The target is a cupin domain-containing protein from Alphaproteobacteria.

Target sequence: MMIIRADEINDTGPKPQAFDIERATRDNKNYRTVAWSGRYLQVTLMSIPVGGDIGLEMHPETDQFLRLDAGHGRVQMGTAKHRLPFEQTVSNGWCVLVPAGTWHNITNIGTVPMHVYAI

Starting minibinder: MAYSDEELRELYESSPNPNVARDLFRQARHPGPGSNAQYYREALDALFAAGVSEALYRALEAELKAGAKKYDSDNLAAGAEILRERWRAR

Here is the predicted structure of the unmutated complex.
Amino acid sequence: MMIIRADEINDTGPKPQAFDIERATRDNKNYRTVAWSGRYLQVTLMSIPVGGDIGLEMHPETDQFLRLDAGHGRVQMGTAKHRLPFEQTVSNGWCVLVPAGTWHNITNIGTVPMHVYAI
Amino acid sequence: MAYSDEELRELYESSPNPNVARDLFRQARHPGPGSNAQYYREALDALFAAGVSEALYRALEAELKAGAKKYDSDNLAAGAEILRERWRAR
Repeated sequence: MMIIRADEINDTGPKPQAFDIERATRDNKNYRTVAWSGRYLQVTLMSIPVGGDIGLEMHPETDQFLRLDAGHGRVQMGTAKHRLPFEQTVSNGWCVLVPAGTWHNITNIGTVPMHVYAI
Repeated sequence: MAYSDEELRELYESSPNPNVARDLFRQARHPGPGSNAQYYREALDALFAAGVSEALYRALEAELKAGAKKYDSDNLAAGAEILRERWRAR
């Protein structure tokens, strides 16, 4: 697993910024990099090692958008922490939409790092 | 909430490692993808290498514990435990 160093974030939010997020996501070597933090959203880039995951979580008041730009994942979601009946395999170009209050995780089930960005 | 957004901003902006401190407080209130135990180990190691005041420690501990309860989050609970370990070992 690549070492994740949160202090390597060049997060200039909330100042205006534009960047090629697809390229940034594919080129990101850190487990988690914050690309930009604003008042209402944060853009993060992730490189998830084989067999790793993004972490089981639930956000009661916010929806979340994730997009894979490389690799293969298994998405699991549900309304209870230990019962995740929604299951979908995803790969490059897929998005994952997580409603508020939904427990979710994405696991790398491929053979290469899974590159994801999240909002 | 025990801390206002302005109080947290003052704490993390005065930290020797303000970007890491900022993200730790943000994840405590708005945990995002990848904020798991591995994230907390690495972020807190970086934070403590730069230096942690008691005021920052107290605020971060409070925010992580509150978030762990609010979200029923094993990841935030792990973050709080790792924070306490690092503080005791400093």

All structures here, and all gains, losses and ties in binding, are computed rather than measured.

## Step 1: N19H/P33Y

Is the N19H/P33Y variant worth synthesizing if my goal is tighter binding?

No, it is predicted to bind worse, so the starting design remains the running best. Binder N19, in helix 2, has no lasting target contact, whereas loop residue P33 nestles among the target's I54, Q64, L66 and A118. The variant cannot be placed reliably on the target. Tyrosine may be too large for that pocket, though N19H could also contribute.

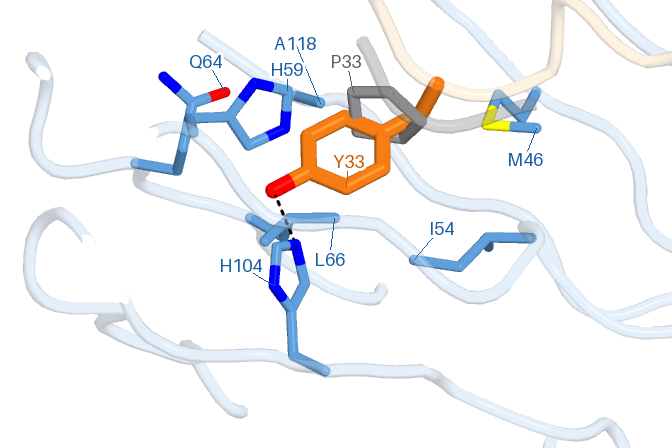
P33Y near target I54, Q64, L66 and A118, with the old side chain gray, the new one orange and target residues blue. Each close-up shows one of several predicted models, with close polar atoms joined by dashes; the description keeps to bonds found in a majority of the models.

## Step 2: E42G

Where does the E42G variant stand relative to the running best?

Level with it in predicted binding, so the mutation is not kept. Binder E42, in helix 3, has no steady partner, and glycine only grazes target I4 and R5. Elsewhere, a hydrogen bond to target E57 passes from binder S73 to S35, plausibly an even trade.

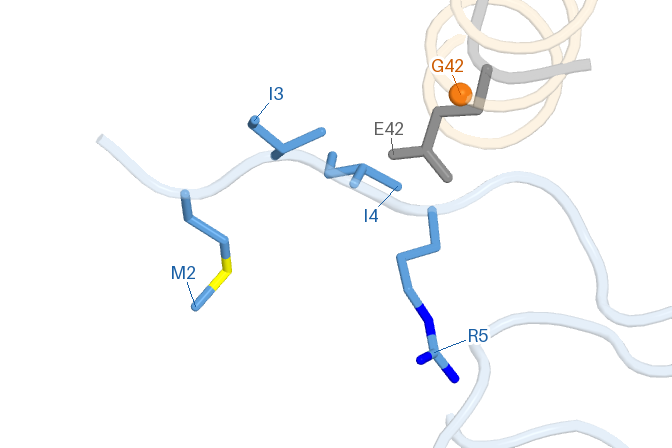
E42G beside target M2, I3, I4 and R5.

## Step 3: D23E/P33S

Would D23E/P33S bind the target more weakly than the running best, or more strongly?

More strongly, the prediction says, and both mutations are carried forward. In helix 2, the longer E23 keeps the salt bridge to target R32 and the hydrogen bond to Q42, and also reaches V34. Binder S33 gives up proline's packing but retains its backbone bond to R32, rests against M46 and hydrogen-bonds to Q64. A small polar residue may suit this partly polar pocket, although either mutation could drive the gain. Binder Q27 loses its bond to target Q42.

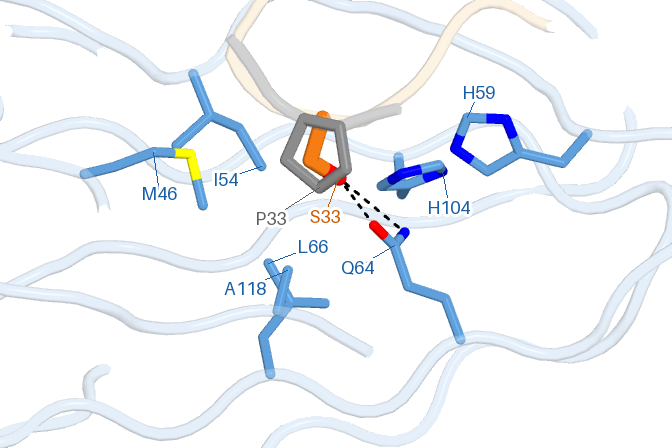
P33S among target M46, I54, Q64 and L66.

## Step 4: Q27A/Q38M

Is binding gained or reduced with Q27A/Q38M?

Neither; predicted binding is about unchanged, and the pair is set aside. Alanine removes the faint contact of binder Q27 with target R32 and Q42. In helix 3, M38 keeps glutamine's contact with target Y31 and extends to P49. Binder E23 loses its salt bridge to R32 and lies near the like-charged target D11, while binder R26 pairs with D11 and bonds to target S37. These shifts may cancel.

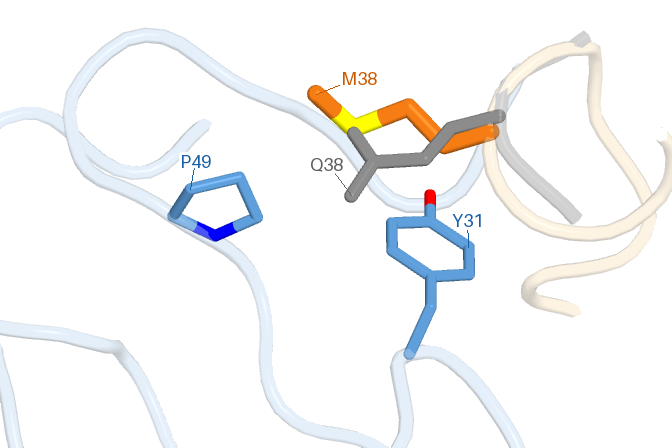
Q38M beside target Y31 and P49.

## Step 5: Q27L

Can you tell me whether Q27L improves or worsens binding?

It improves predicted binding and joins the running best. Where glutamine only brushed the target, this helix 2 leucine lies against R32. Arginine has a hydrocarbon stretch beneath its charged tip, and covering it with a nonpolar side chain is the likely benefit.

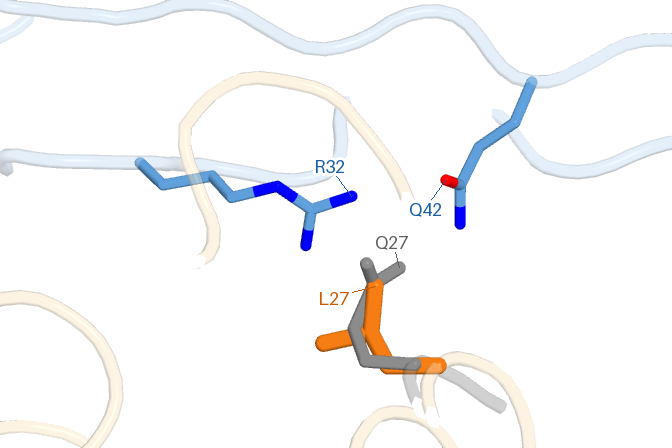
Q27L near target R32 and Q42.

## Step 6: E42R

Is the E42R variant predicted to be an improvement on the running best?

No, it is a setback, and glutamate stays. Binder E42 only skims target Y31, while arginine forms a salt bridge with target E8. However, binder N36 loses its bond to the backbone of D53 and binder Q38 leaves Y31. The new charge pair and an added contact between binder S33 and target I54 apparently fail to compensate.

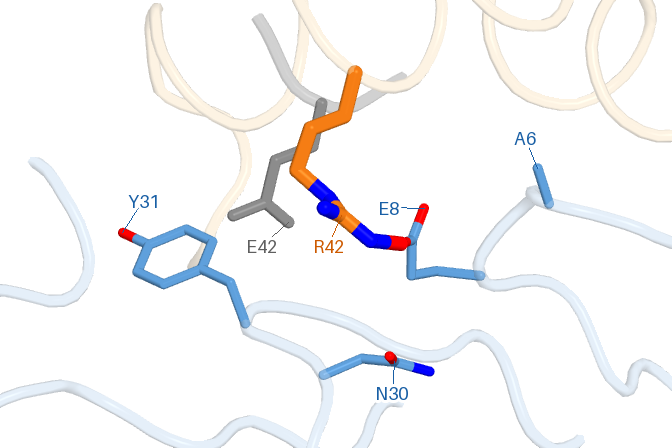
E42R near target A6, E8, N30 and Y31.

## Step 7: N36D/A89R

If I want tighter binding, is N36D/A89R worth making?

No, it is expected to bind far worse and is dropped. Binder loop residue N36 leans on target Y31 and hydrogen-bonds to both Y31 and the backbone of D53; binder A89, in helix 5, has no steady contact. The variant yields no trustworthy complex. Aspartate cannot donate hydrogen bonds as asparagine does and brings negative charge near D53, making it the likelier cause, though it is not tested alone.

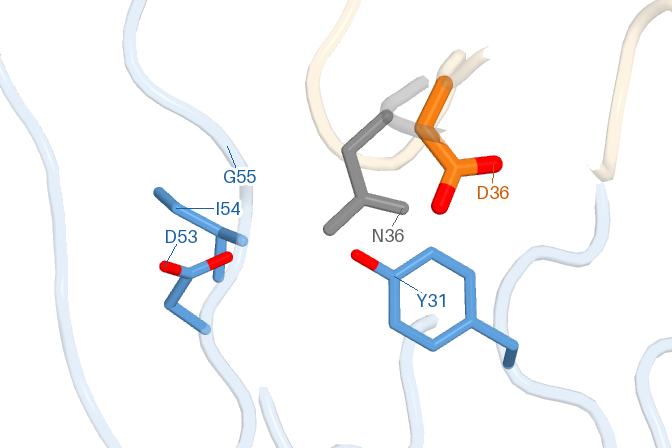
N36D beside target Y31, D53, I54 and G55.

## Step 8: L27V/N75Q

How does L27V/N75Q compare with the running best?

It falls far behind in predicted binding, and neither mutation is retained. The shorter V27 hardly reaches target R32. In helix 5, N75 hydrogen-bonds to target E57 and the backbone of L56, but the longer Q75 merely rests against E57. Both positions seem sensitive to length, and a new bond from binder N36 to the backbone of target I54 does not rescue the design.

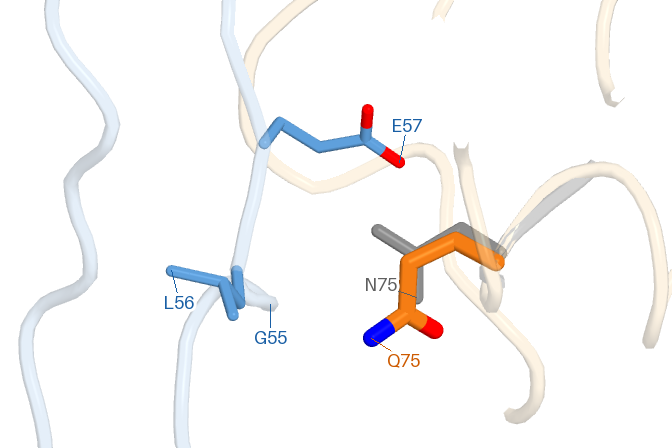
N75Q beside target G55, L56 and E57.

## Step 9: E23D/E42K

Would E23D/E42K bind more weakly or more strongly?

More weakly, by prediction, so the running best stands. Binder D23 keeps the salt bridge to target R32 but loses V34 and Q42, suggesting that glutamate's reach matters. Binder K42 finds no steady partner. As with E42R, binder S33 gains contact with target I54 while N36 loses its bond to D53, so a positive charge at 42 may share responsibility.

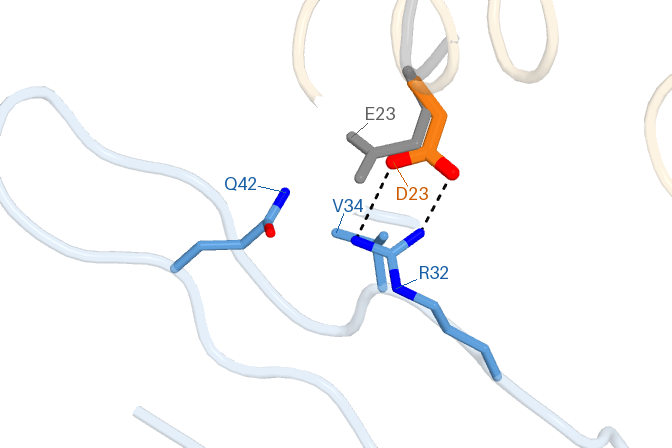
E23D near target R32, V34 and Q42.

## Step 10: Y39K

Does Y39K gain binding or reduce it?

It greatly reduces predicted binding and is discarded. Binder Y39, in helix 3, lies against target Y31 and R32; with lysine, no dependable bound arrangement emerges. An aromatic ring can pack with both tyrosine and arginine, whereas lysine lacks that flat surface and may be repelled by R32.

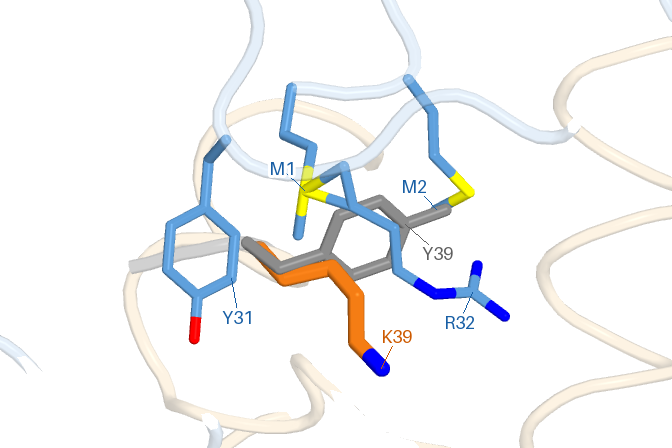
Y39K near target M1, M2, Y31 and R32.

## Step 11: R26A

Does R26A improve binding to the target or worsen it?

Neither; it looks neutral in the prediction, and R26 stays. This helix 2 arginine touches and hydrogen-bonds to target Q42, while alanine makes no lasting contact. Those interactions apparently add little overall, perhaps because they bring a positive charge close to target R32.

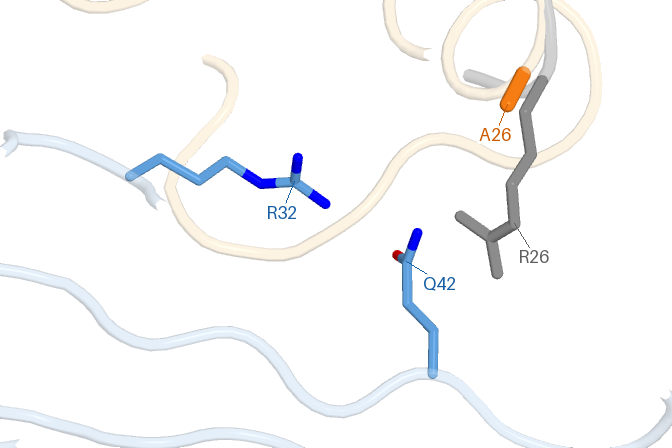
R26A near target R32 and Q42.

## Step 12: G32N/Y39E

Is G32N/Y39E predicted to improve on the running best?

No, it is a large setback and is not adopted. Binder loop residue G32 lightly touches target R32 and H59, and Y39 sits against Y31 and R32. The variant has no credible modelled placement. Glutamate might be expected to attract R32, yet this design fares poorly like Y39K, hinting that the ring matters more than charge. Losing glycine's flexibility may also hurt.

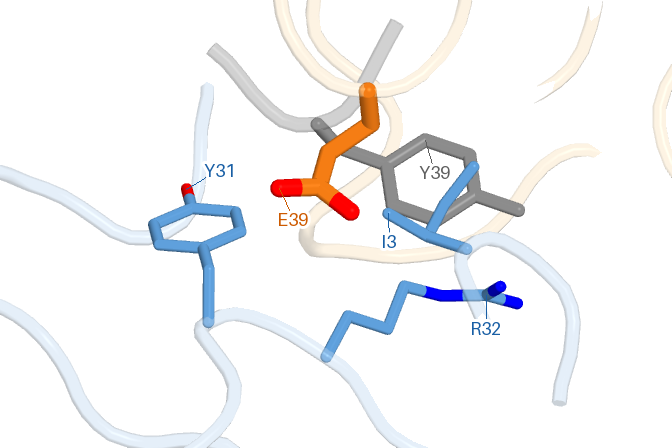
Y39E near target I3, Y31 and R32.

## Step 13: R26H/G34L

Is R26H/G34L worth synthesizing for tighter binding?

No, it is predicted to bind much worse and is left behind. Binder H26 preserves arginine's contacts with target Q42. In the loop, G34 forms a backbone-to-backbone hydrogen bond with target I54; L34 loses it and takes over the contacts of binder S33 with R32 and M46. Since position 26 tolerates alanine, the leucine probably does the damage by shifting the loop.

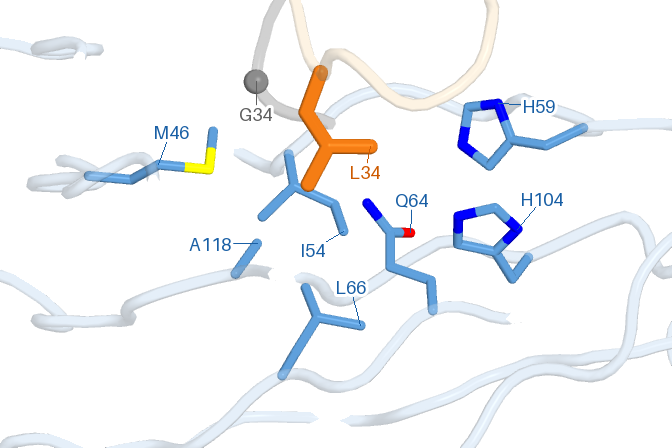
G34L among target M46, I54, Q64 and L66.

## Step 14: S35A/Q38V

Where does S35A/Q38V stand against the running best?

Ahead in predicted binding, so both mutations are carried forward. Binder loop residue S35 only grazes target R32 and I54, whereas alanine settles against R32. V38 maintains glutamine's contact with target Y31. Compact nonpolar groups may fit these surfaces at a lower cost in shedding water, but the two contributions cannot be separated.

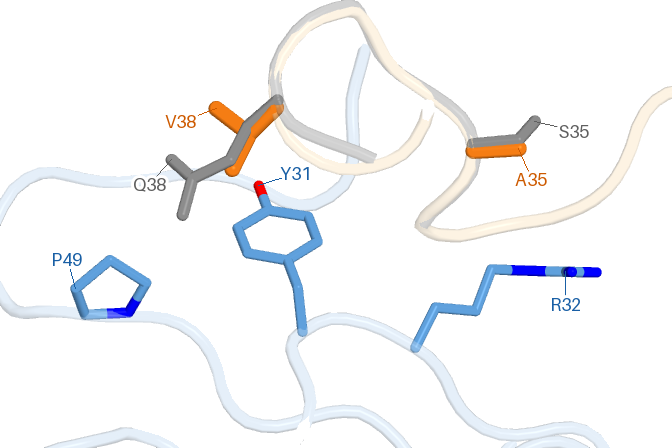
S35A and Q38V near target Y31, R32 and P49.

## Step 15: S73R

Would the S73R variant bind more weakly or more strongly?

Much more weakly, according to the prediction, so serine stays. Binder loop residue S73 hydrogen-bonds to target E57. Arginine makes a salt bridge there and bonds to the backbone of M58, and binder Y39 gains contact with Y31. Yet binder P31, A35 and Y71 lose their packing with target E57, R32 and P60, respectively. The bulky side chain seems to unseat the wider interface.

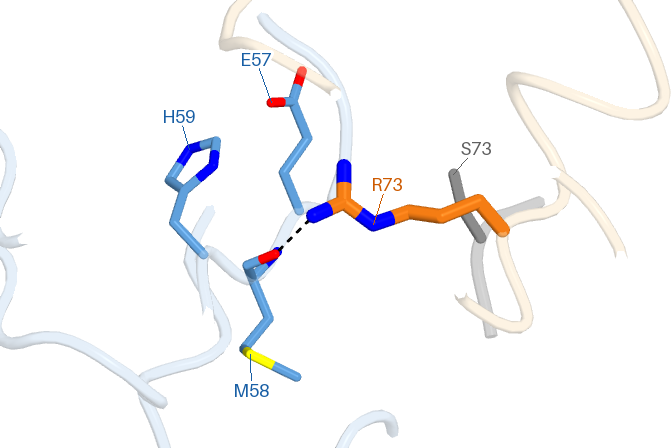
S73R beside target E57, M58 and H59.

## Step 16: L27A/E42A

Is binding gained or reduced with L27A/E42A?

Predicted binding is sharply reduced, and the pair is not kept. Neither alanine holds a target contact, so L27's packing against R32 and E42's light touch on Y31 disappear. Binder E23 loses its bond to target Q42, and binder R26 turns toward target D11 and S37. Given the earlier neutral E42G and favorable Q27L, losing leucine is the likelier cause.

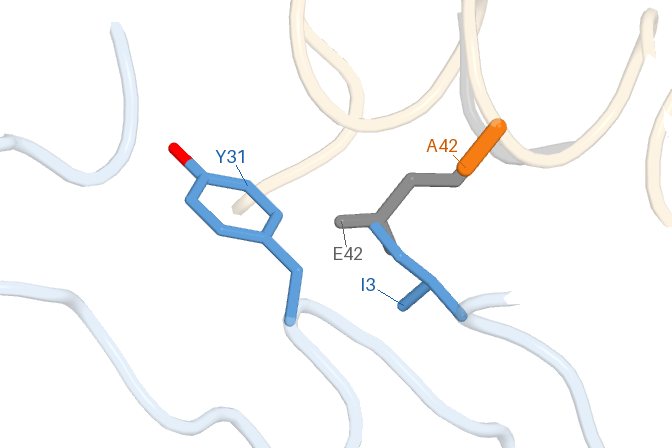
E42A near target I3 and Y31.

## What this target favors

The best design overall, D23E/Q27L/P33S/S35A/Q38V, is predicted to bind far better than the start, with a confidently modelled interface.

Final sequence: MAYSDEELRELYESSPNPNVARELFRLARHPGSGANAVYYREALDALFAAGVSEALYRALEAELKAGAKKYDSDNLAAGAEILRERWRAR

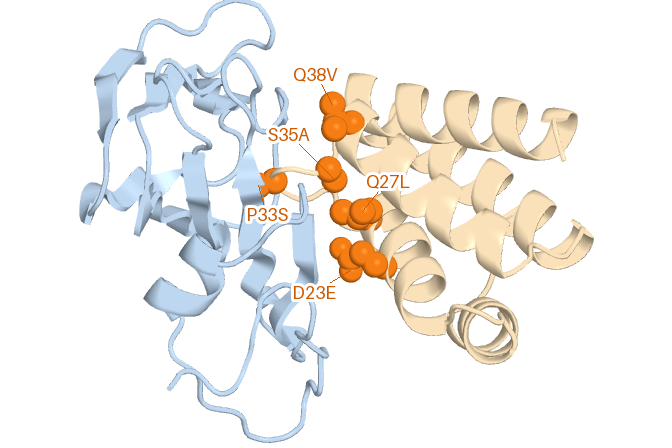
The final complex, with the target pale blue, the binder pale orange and side chains that differ from the start as orange spheres.

The predictions favor surrounding target R32 with a glutamate at binder position 23, leucine at 27, alanine at 35 and an aromatic ring at 39. Q27L is the only gain traced to a single mutation. Against target Y31, they favor a compact nonpolar residue at 38 and asparagine at 36, which also bonds to the backbone of D53.

The binder's central loop fares best with small residues: serine at 33 bonding to target Q64, and glycine at 34 pairing with the backbone of I54. Near target E57, short polar side chains at 73 and 75 are preferred. Binder Y71 against target P60, and D72 and D74 paired with target K81, complete the modelled interface, though they are never varied. Binder R26 appears dispensable.

The predictions argue against bulk at 33, 34 or 73, shortening 23 or 27, lengthening 75, charge at 36 or 39, and positive charge at 42, although several of these warnings rest on paired mutations. They favor preserving the existing fit over adding a salt bridge that disturbs it.